The target is an HPt domain-containing protein from Planctomycetota.

Target sequence: MEFNINPNHQQQPTNRLVSTYSGDPEIHDLVVEFVREMPHRVRLANEAFMRGDRLRLQFWAHQMHGGAGGYGFLEISKKAAILEKTISTNQPLENIFQALLVVTNLCERASAN

Starting antibody Fv, with its heavy chain (HC) and light chain (LC) each numbered sequentially: VH: QVQLVQSGAEVKKPGSSVKVSCKASGGLSSNYLLSWVRQAPGQGLEWMGWILPSVNKANYAQKFQGRVIITADESSNTAYMELNSLKSEDTAVYYCAKLKVIIAGPDSDTALLVFDIWGQGTMVTVSS VL: DIVLTQTPLSLPVSLGDQASISCRSSQSLVNSEGYNFLHWYLQKPGQSPKLLIYKVSDRASGVPDRFSGSGSGTDFTLKISRVEAEDLGVYFCSQDFNLLPLTFGAGTKLELK

A model of the two together, with the target as the first chain:
Amino acid sequence: MEFNINPNHQQQPTNRLVSTYSGDPEIHDLVVEFVREMPHRVRLANEAFMRGDRLRLQFWAHQMHGGAGGYGFLEISKKAAILEKTISTNQPLENIFQALLVVTNLCERASAN
Amino acid sequence: QVQLVQSGAEVKKPGSSVKVSCKASGGLSSNYLLSWVRQAPGQGLEWMGWILPSVNKANYAQKFQGRVIITADESSNTAYMELNSLKSEDTAVYYCAKLKVIIAGPDSDTALLVFDIWGQGTMVTVSS
Amino acid sequence: DIVLTQTPLSLPVSLGDQASISCRSSQSLVNSEGYNFLHWYLQKPGQSPKLLIYKVSDRASGVPDRFSGSGSGTDFTLKISRVEAEDLGVYFCSQDFNLLPLTFGAGTKLELK
């Protein structure tokens, strides 16, 4: 009898990264808009990395570091600061990509609720 | 369920080229990573390169640099691997496979890449 | 390139046996946070490889608990506590510590005596 392997099943601790402002009616619409734009932000970061545009990727990381916390995504802000630092200290490409993968994974999991 | 469906088997002469397609279906995000991996008969697995289809940009293992071209057409969700100047040692099953990013733990700075979805494979035979 | 050396290359078993497969890396696969970049795949006859275990010891979804992984640094082990017919095939270890290239072990064929 063949055992079942589900290669698509995700083994991560959580599927959603919920905004710390998910219950705040004053800013909820802003959080929803911020989350809705995440796939586009991820594409821009990936494009900058793949084209070797270090300055554009650094600027992207800087903006996420400075802005994500205000939408209740402190972990995104923290990991974006790490990505920004890997670029500004001229670390190897593998280190920059590692940091980028962490940030973009969180960005794709971001949720307003 | 996400699926990767590859083009059919090919028989090629030495010195020619082959282009294998890989069509993705079933709910992939636009920002996935796709690799090509080959397996010669009775042998292990050899990573050839990867692509981000959303930006149509690839990186290659040095062994294949200059002979392999990996491309993607985002509008049709199809990626391609073209291998040029074929030799008999290029006889293999060629797989496309999707990379999944796993964060190693809670609040971790570590991302892991694993192959979570594989195409069915495309046999390419190079013989005179 | 990181070389992964698997032993044995062929492992004949009877159903119900315990099986043990070794993977040794040419360099350490542990990063500064203590995570090891070592994964296991199973390729059953006539099939594509499928993820079995990631991050040394974490089972992919649907993988039975008779599969266990252990190790750190350069030495890693996959164990099957009681081999069943559906466990037959070729087991590969893989690493993503270095991304260019990703590499695999040569495989261990688990087969009936």
């Amino acid at each position: 009898m063949e055992f079942n392997i589900n290669p698509n099943h995700q083994q991560q601790p959580t599927n959603r990264l919920v905004s710390t402002y998910s219950g705040d009616p004053e800013i909820h619409d802003l959080v929803v808009e911020f989350v809705r734009e995440m796939p586009h932000r991820v594409r821009l970061a990936n494009e900058a990395f793949m084209r070797g545009d270090r300055l554009r990727l650094q600027f992207w990381a800087h903006q996420m570091h400075g802005g994500a916390g205000g939408y209740g995504f402190l972990e995104i802000s923290k990991k974006a600061a790490i990505l920004e630092k890997t670029i500004s200290t001229n670390q190897p490409l593998e280190n920059i990509f590692q940091a980028l993968l962490v940030v973009t994974n969180l960005c794709e999991r971001a949720s307003a609720n | 369920q996400v699926q990767l469906v590859q083009s059919g088997a090919e028989v090629k002469k030495p010195g020619s080229s082959v282009k294998v397609s890989c069509k993705a279906s079933g709910g992939l995000s636009s920002n996935y990573l796709l690799s090509w991996v080959r397996q010669a008969p009775g042998q292990g697995l050899e990573w050839m390169g990867w692509i981000l289809p959303s930006v149509n940009k690839a990186n290659y293992a040095q062994k294949f640099q200059g002979r392999v071209i990996i491309t993607a057409d985002e509008s049709s969700n199809t990626a391609y691997m073209e291998l040029n100047s074929l030799k008999s040692e290029d006889t293999a099953v060629y797989y496309c496979a999707k990379l999944k990013v796993i964060i190693a733990g809670p609040d971790s700075d570590t991302a892991l890449l694993v192959f979570d979805i594989w195409g069915q494979g495309t046999m390419v035979t190079v013989s005179s | 390139d990181i070389v992964l050396t698997q032993t044995p290359l062929s492992l004949p078993v009877s159903l119900g046996d315990q099986a043990s497969i070794s993977c040794r890396s040419s360099q350490s696969l542990v990063n500064s946070e203590g995570y090891n970049f070592l994964h296991w795949y199973l390729q059953k006859p006539g099939q594509s490889p499928k993820l079995l275990i990631y991050k040394v010891s974490d089972r992919a979804s649907g993988v039975p608990d008779r599969f266990s992984g252990s190790g750190s640094g350069t030495d890693f082990t996959l164990k099957i506590s009681r081999v069943e017919a559906e466990d037959l095939g070729v087991y590969f270890c893989s690493q993503d510590f270095n991304l260019l290239p990703l590499t695999f072990g040569a495989g261990t064929k688990l087969e009936l005596k």

All structures and binding outcomes here are computed predictions, with no experimental measurements behind them.

## Mutant 1: HC 57 and LC 61

The first swaps are HC Lys57Trp + LC Ser61Thr. HC Lys57, in CDR-H2, rests against target Met50, while LC Ser61, in CDR-L2, makes no lasting contact. What follows for binding is a predicted impairment, so the starting design stays.

HC Trp57 reaches target Phe49, Met50 and Phe97, and LC Thr61 remains uninvolved. The pose shifts, however, and HC Trp50 and Leu52 both lose target Met50. The large ring may gain its contacts at its neighbours' expense.

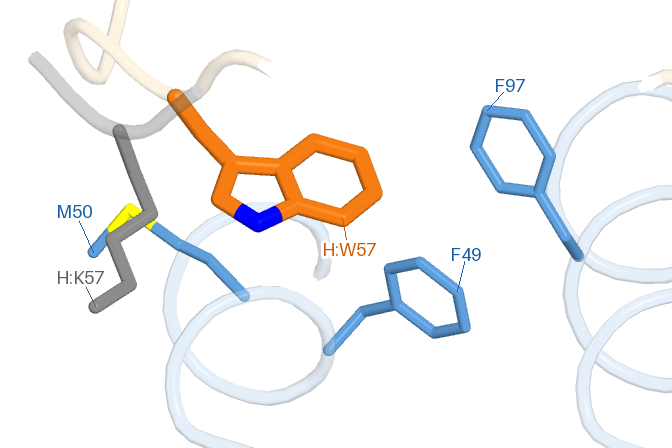
HC Lys57Trp, with the old side chain in gray, the new one in orange, and target Phe49, Met50 and Phe97 in blue. Here and below, any dashes link polar atoms that lie close in one sampled model; a bond that most other predictions lack is treated as absent in the text.

## Mutant 2: HC 30 and LC 61

Next comes HC Ser30Pro + LC Ser61Gly. HC Ser30, in CDR-H1, grazes target Arg43, and LC Ser61 has no steady partner. Checked computationally, this looks like an upgrade, and it becomes the best design so far.

HC Pro30 brushes target Pro39, LC Gly61 brushes target Asn4, Ile5 and Asn6, and HC Ser29 gains a hydrogen bond to target Glu108. Proline may stiffen CDR-H1 in a useful shape, and glycine may leave room for the target's N-terminal loop. Either could be responsible.

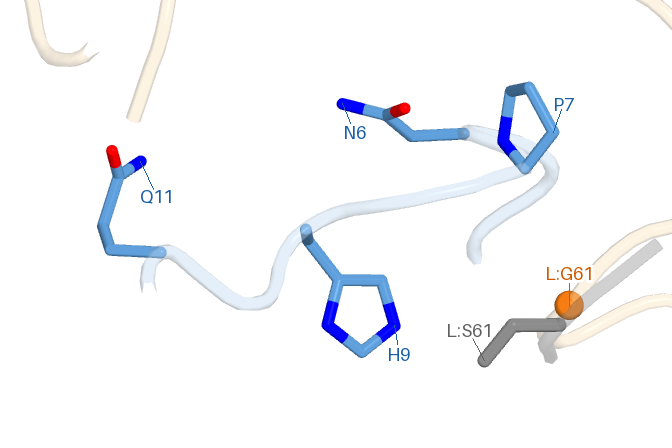
LC Ser61Gly with target Asn6, Pro7, His9 and Gln11.

## Mutant 3: HC 103 and 113

HC Ile103Pro + HC Leu113Glu changes CDR-H3, where Ile103 lies against target Val102 and Asn105, and Leu113 against target Leu101. We'd expect binding to be far weaker than for the best design so far, so neither swap is kept.

No reliable bound arrangement emerges. Proline may distort the loop, and glutamate puts a charge where a nonpolar side chain met a nonpolar surface.

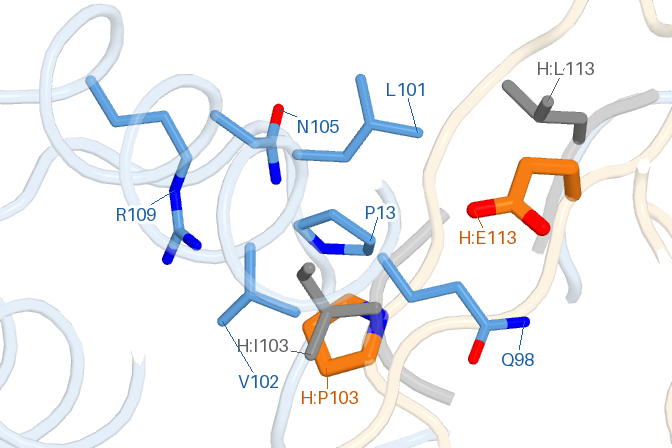
HC Ile103Pro + HC Leu113Glu with target Leu101, Val102 and Asn105 among the residues shown.

## Mutant 4: HC 52 and 57

In HC Leu52Ile + HC Lys57Arg, both swaps fall in CDR-H2. Leu52 contacts target Asn46 and Met50, and Lys57 contacts target Met50 and the like-charged Arg51. Predicted binding is enhanced, making this the best design so far.

The new side chains keep the same partners, and the like charges remain close. HC Asn31 gains target Arg43 but loses its hydrogen bond to target Glu108, and HC Val55 gains target Asn46. A subtle improvement in fit is plausible, though the contacts do not single out either swap.

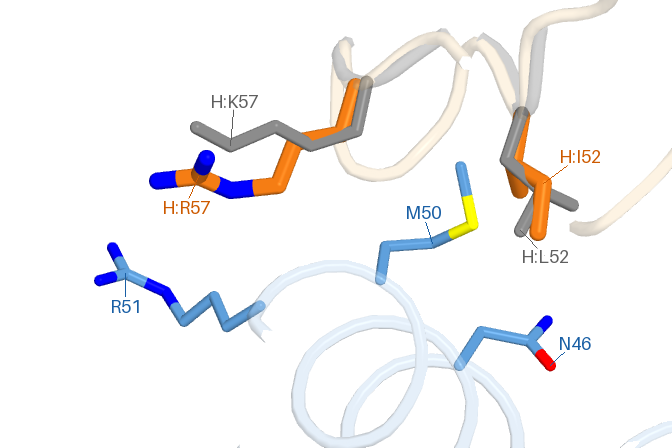
HC Leu52Ile + HC Lys57Arg with target Asn46, Met50 and Arg51.

## Mutant 5: HC 29 and 52

Consider HC Ser29Arg + HC Ile52Leu. HC Ser29 hydrogen-bonds to target Glu108, and HC Ile52 sits on target Asn46 and Met50. Together the swaps impair predicted binding, and both are dropped.

HC Arg29 forms a salt bridge with target Glu108, and HC Leu52 keeps the same partners. HC Pro30 picks up target Val42 and Asn46, while HC Asn31 trades target Pro39, Val42 and Arg43 for packing against Glu108. This rearrangement of CDR-H1 may outweigh the salt bridge, or the return to leucine may be the cost.

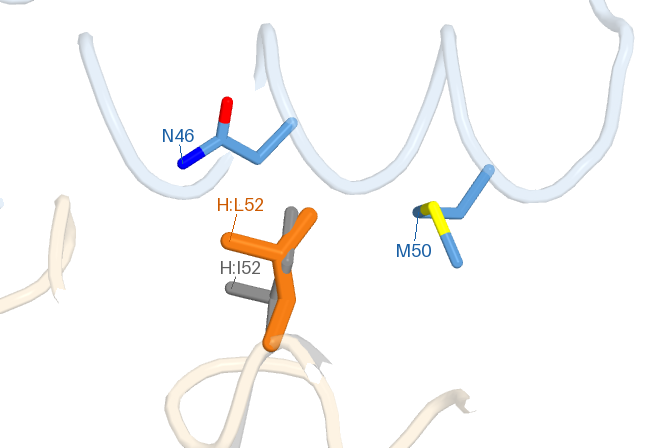
HC Ile52Leu with target Asn46 and Met50.

## Mutant 6: HC 103 and 117

HC Ile103Tyr + HC Ile117Val alters CDR-H3, where Ile103 contacts target Val102 and Asn105, and Ile117 contacts target Gln11. Judged against the best design so far, the modelled hold is far looser, so the mutant is set aside.

HC Tyr103 keeps its partners, adds target Leu106, and hydrogen-bonds to target Asn105 and the backbone of Val102 and Leu106. HC Val117 loses its contact, and HC Asn31 and Val55 shed some of theirs. The bulky ring may unsettle the wider fit, but the contacts do not explain so large a drop.

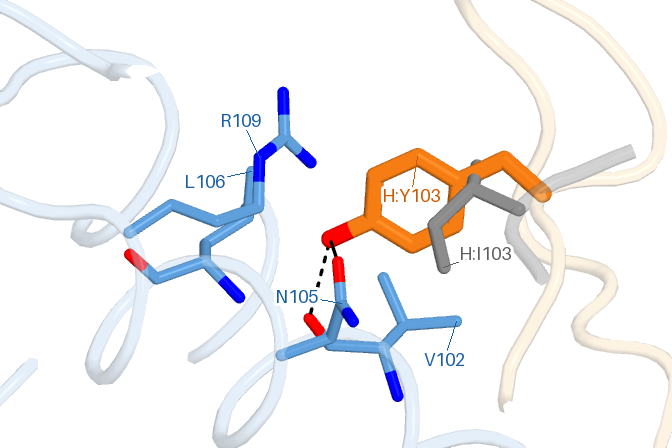
HC Ile103Tyr with target Val102, Asn105, Leu106 and Arg109.

## Mutant 7: HC 52 and 101

The binder is changed by HC Ile52Val + HC Val101Ile. HC Ile52 touches target Asn46 and Met50, and HC Val101, in CDR-H3, touches target Leu101 and Asn105. The prediction is a large impairment, and neither swap carries forward.

Both positions keep their partners, HC Ile101 adds a backbone hydrogen bond to target Asn105, and HC Val55 loses target Asn46. These small changes hardly account for the result. One or both sites may be sensitive to a single carbon's difference in size.

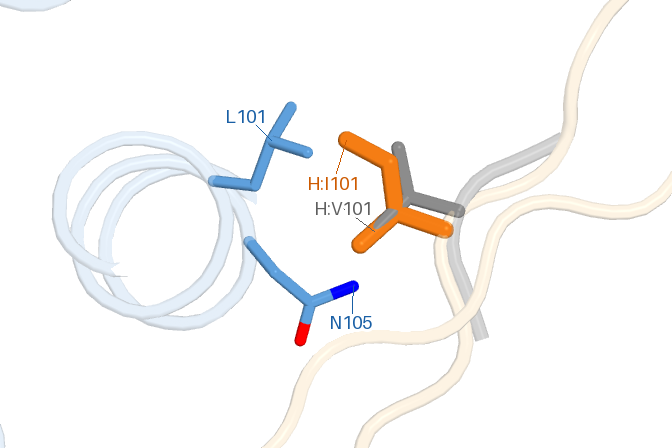
HC Val101Ile with target Leu101 and Asn105.

## Mutant 8: HC 100 and 111

HC Lys100Leu + HC Ala111Lys also lies in CDR-H3. Lys100 rests on target Gln10, while Ala111 contacts target Leu101 and makes a backbone hydrogen bond to target Gln98. In the model this looks like a major downgrade, and it is discarded.

The old contacts persist and HC Lys111 adds target Val102, but the pose moves. HC Ile103 loses target Val102, and HC Asn31 loses target Pro39 and Arg43. A long, charged side chain may fit this nonpolar patch poorly, although HC Leu100 could also contribute.

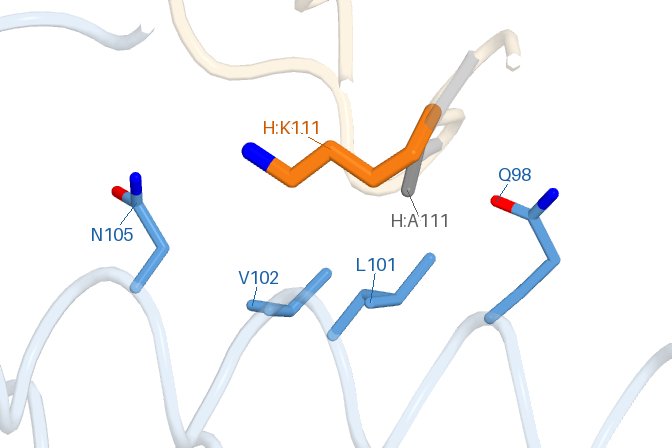
HC Ala111Lys with target Gln98, Leu101, Val102 and Asn105.

## Mutant 9: HC 27 and 54

With HC Gly27Asp + HC Ser54Asp, the starting points are Gly27 in CDR-H1, which has no steady contact, and Ser54 in CDR-H2, which skims target Arg43. We'd expect weaker binding, so the best design so far stands.

HC Asp54 packs against target Arg43 and forms a salt bridge, while HC Asp27 finds no partner. The contacts do not explain the loss. Stripping water from the charges may be costly, or CDR-H1 may need glycine's flexibility.

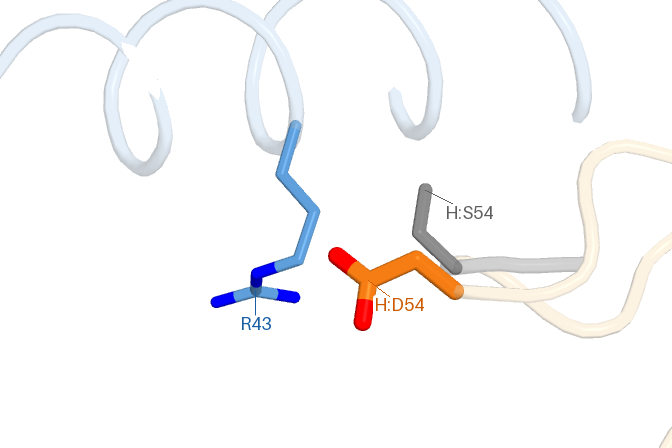
HC Ser54Asp with target Arg43.

## Mutant 10: HC 110 and LC 98

HC Thr110Asn + LC Asn98Ala changes the margins of the interface. HC Thr110, in CDR-H3, grazes target Gln98 and Val102, and LC Asn98, in CDR-L3, grazes target Glu94. Predicted binding is diminished, and the swaps are dropped.

Both contacts stay faint. Farther away, HC Pro30 and Asn31 gain hydrogen bonds to target Asn46, HC Asn31 loses target Pro39 and Arg43, and HC Ile103 loses target Val102. The effect may therefore be indirect, through loop shape.

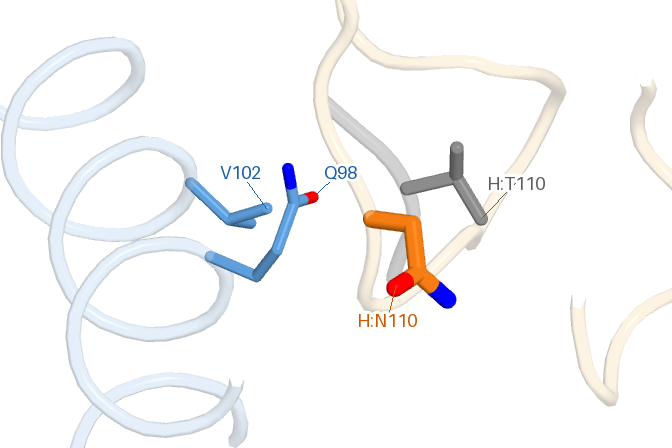
HC Thr110Asn with target Gln98 and Val102.

## Mutant 11: HC 55 and LC 61

Now consider HC Val55Arg + LC Gly61Arg. HC Val55, in CDR-H2, nestles against target Arg43, Asn46 and Glu47, and LC Gly61 lightly touches target Asn4, Ile5 and Asn6. The pair severely impairs predicted binding and is not kept.

The model finds no dependable placement for the antibody. Arginine at HC 55 could in principle pair with target Glu47, but it might also repel target Arg43, and both sites may lack room for it.

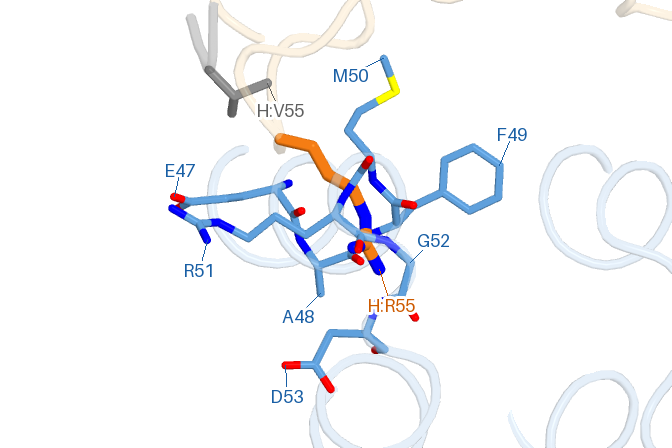
HC Val55Arg laid onto the earlier design's pose, with target Glu47, Met50 and Arg51 among the residues shown.

## Mutant 12: HC 107 and LC 30

The swaps here are HC Asp107Gly + LC Val30Leu. HC Asp107, in CDR-H3, forms salt bridges with target Lys78 and Lys79 and a backbone hydrogen bond to Lys79, but lies near the like-charged target Glu75. LC Val30, in CDR-L1, has no steady contact. The modelled hold is firmer, and this becomes the best design so far.

HC Gly107 keeps only the backbone bond, and LC Leu30 stays off the target. LC Leu99 exchanges a backbone bond to target Glu94 for packing on target Gln98 and Leu101, and HC Asn31 regains target Glu108. Relief of repulsion, a freer loop or better CDR-L3 packing may outweigh the lost salt bridges.

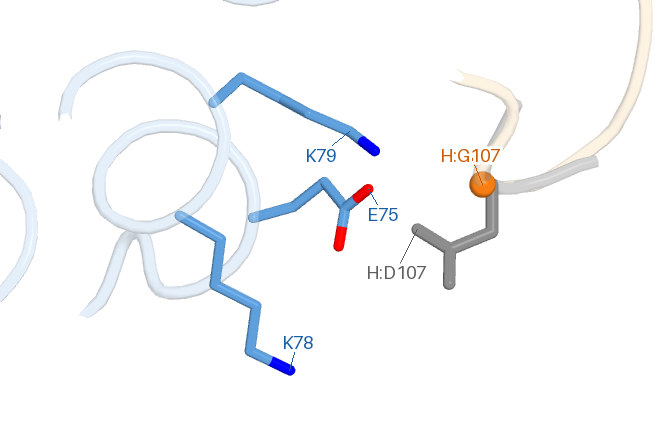
HC Asp107Gly with target Glu75, Lys78 and Lys79.

## Mutant 13: LC 98 and 99

LC Asn98Ser + LC Leu99Ala changes CDR-L3, where Asn98 skims target Glu94 and Leu99 covers target Phe97, Gln98 and Leu101. What follows is no net effect on predicted binding, so the best design so far is retained.

LC Ser98 still skims target Glu94, and LC Ala99 keeps only target Phe97. LC Leu100 loses target Phe97, while framework LC Leu42 gains target Phe3. The leucine's extra packing seems dispensable, unless other changes offset its loss.

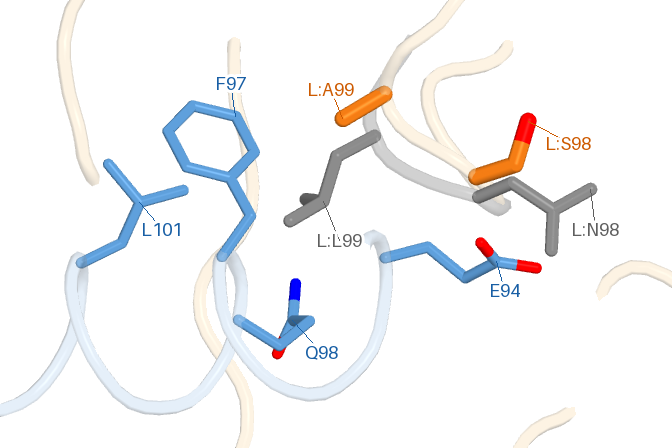
LC Asn98Ser + LC Leu99Ala with target Glu94, Phe97, Gln98 and Leu101.

## Mutant 14: HC 108 and 111

HC Ser108Trp + HC Ala111Gly returns to CDR-H3. Ser108 brushes target Lys79 and Val102, and Ala111 contacts target Leu101, with its backbone bonded to target Gln98. Computationally this looks like a steep downgrade, and it is discarded.

No trustworthy complex is predicted. Tryptophan may crowd the loop, while glycine removes the methyl group at target Leu101 and may loosen the backbone.

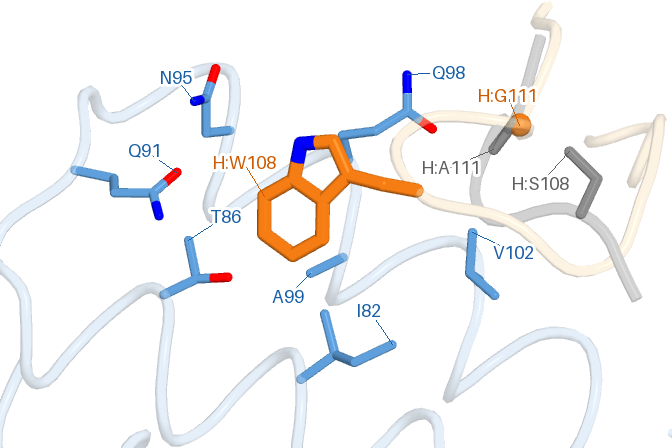
HC Ser108Trp + HC Ala111Gly laid onto the earlier design's pose, with target Ile82, Gln98 and Val102 among the residues shown.

## The resulting design

The best design overall is mutant 12, carrying HC Ser30Pro + HC Leu52Ile + HC Lys57Arg + HC Asp107Gly + LC Val30Leu + LC Ser61Gly. It is predicted to bind far better than the starting design, with a confidently modelled interface.

Final sequence: VH: QVQLVQSGAEVKKPGSSVKVSCKASGGLSPNYLLSWVRQAPGQGLEWMGWIIPSVNRANYAQKFQGRVIITADESSNTAYMELNSLKSEDTAVYYCAKLKVIIAGPGSDTALLVFDIWGQGTMVTVSS VL: DIVLTQTPLSLPVSLGDQASISCRSSQSLLNSEGYNFLHWYLQKPGQSPKLLIYKVSDRAGGVPDRFSGSGSGTDFTLKISRVEAEDLGVYFCSQDFNLLPLTFGAGTKLELK

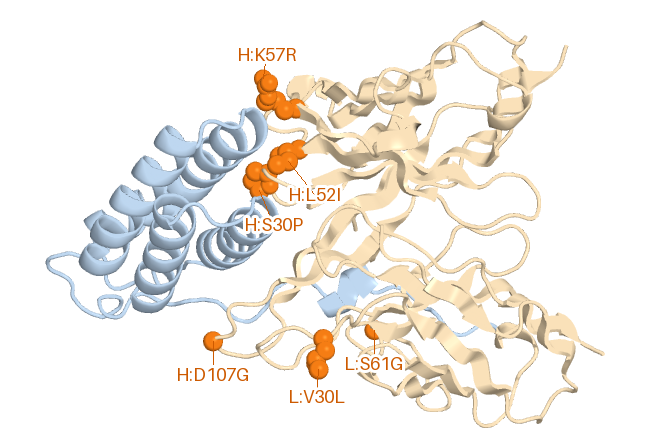
The whole final complex, with the target in pale blue, the binder in pale orange and side chains that differ from the start as orange spheres.

## What this target wants

The predictions favor closely fitted nonpolar side chains on the target's helices. In CDR-H3, HC Val101, Ile103, Ala111 and Leu113 cover target Leu101, Val102 and Asn105. In CDR-H2, HC Trp50, Ile52, Val55 and the long side chain of Arg57 cover the patch from target Arg43 to Arg51, with Trp50 also reaching target Phe97.

Around these patches, the favored design has proline at HC 30 and small polar side chains at HC 29 and 31, which hydrogen-bond to target Glu108. HC Gly107 and Asp109 hold target Lys79 through a backbone bond and a salt bridge, respectively. Glycine suits LC 61, while LC 98 and 99 appear more forgiving.

The predictions argue against bulky aromatics at HC 57, 103 and 108, charges at HC 55, 111 and 113, proline at HC 103, glycine at HC 111, and even small changes in size at HC 52 and 101. Because the swaps come in pairs, these cautions about single positions are inferences. Throughout, an added salt bridge or hydrogen bond is a poor guide to predicted binding, and preserving the fit of the neighbouring loops appears to matter more.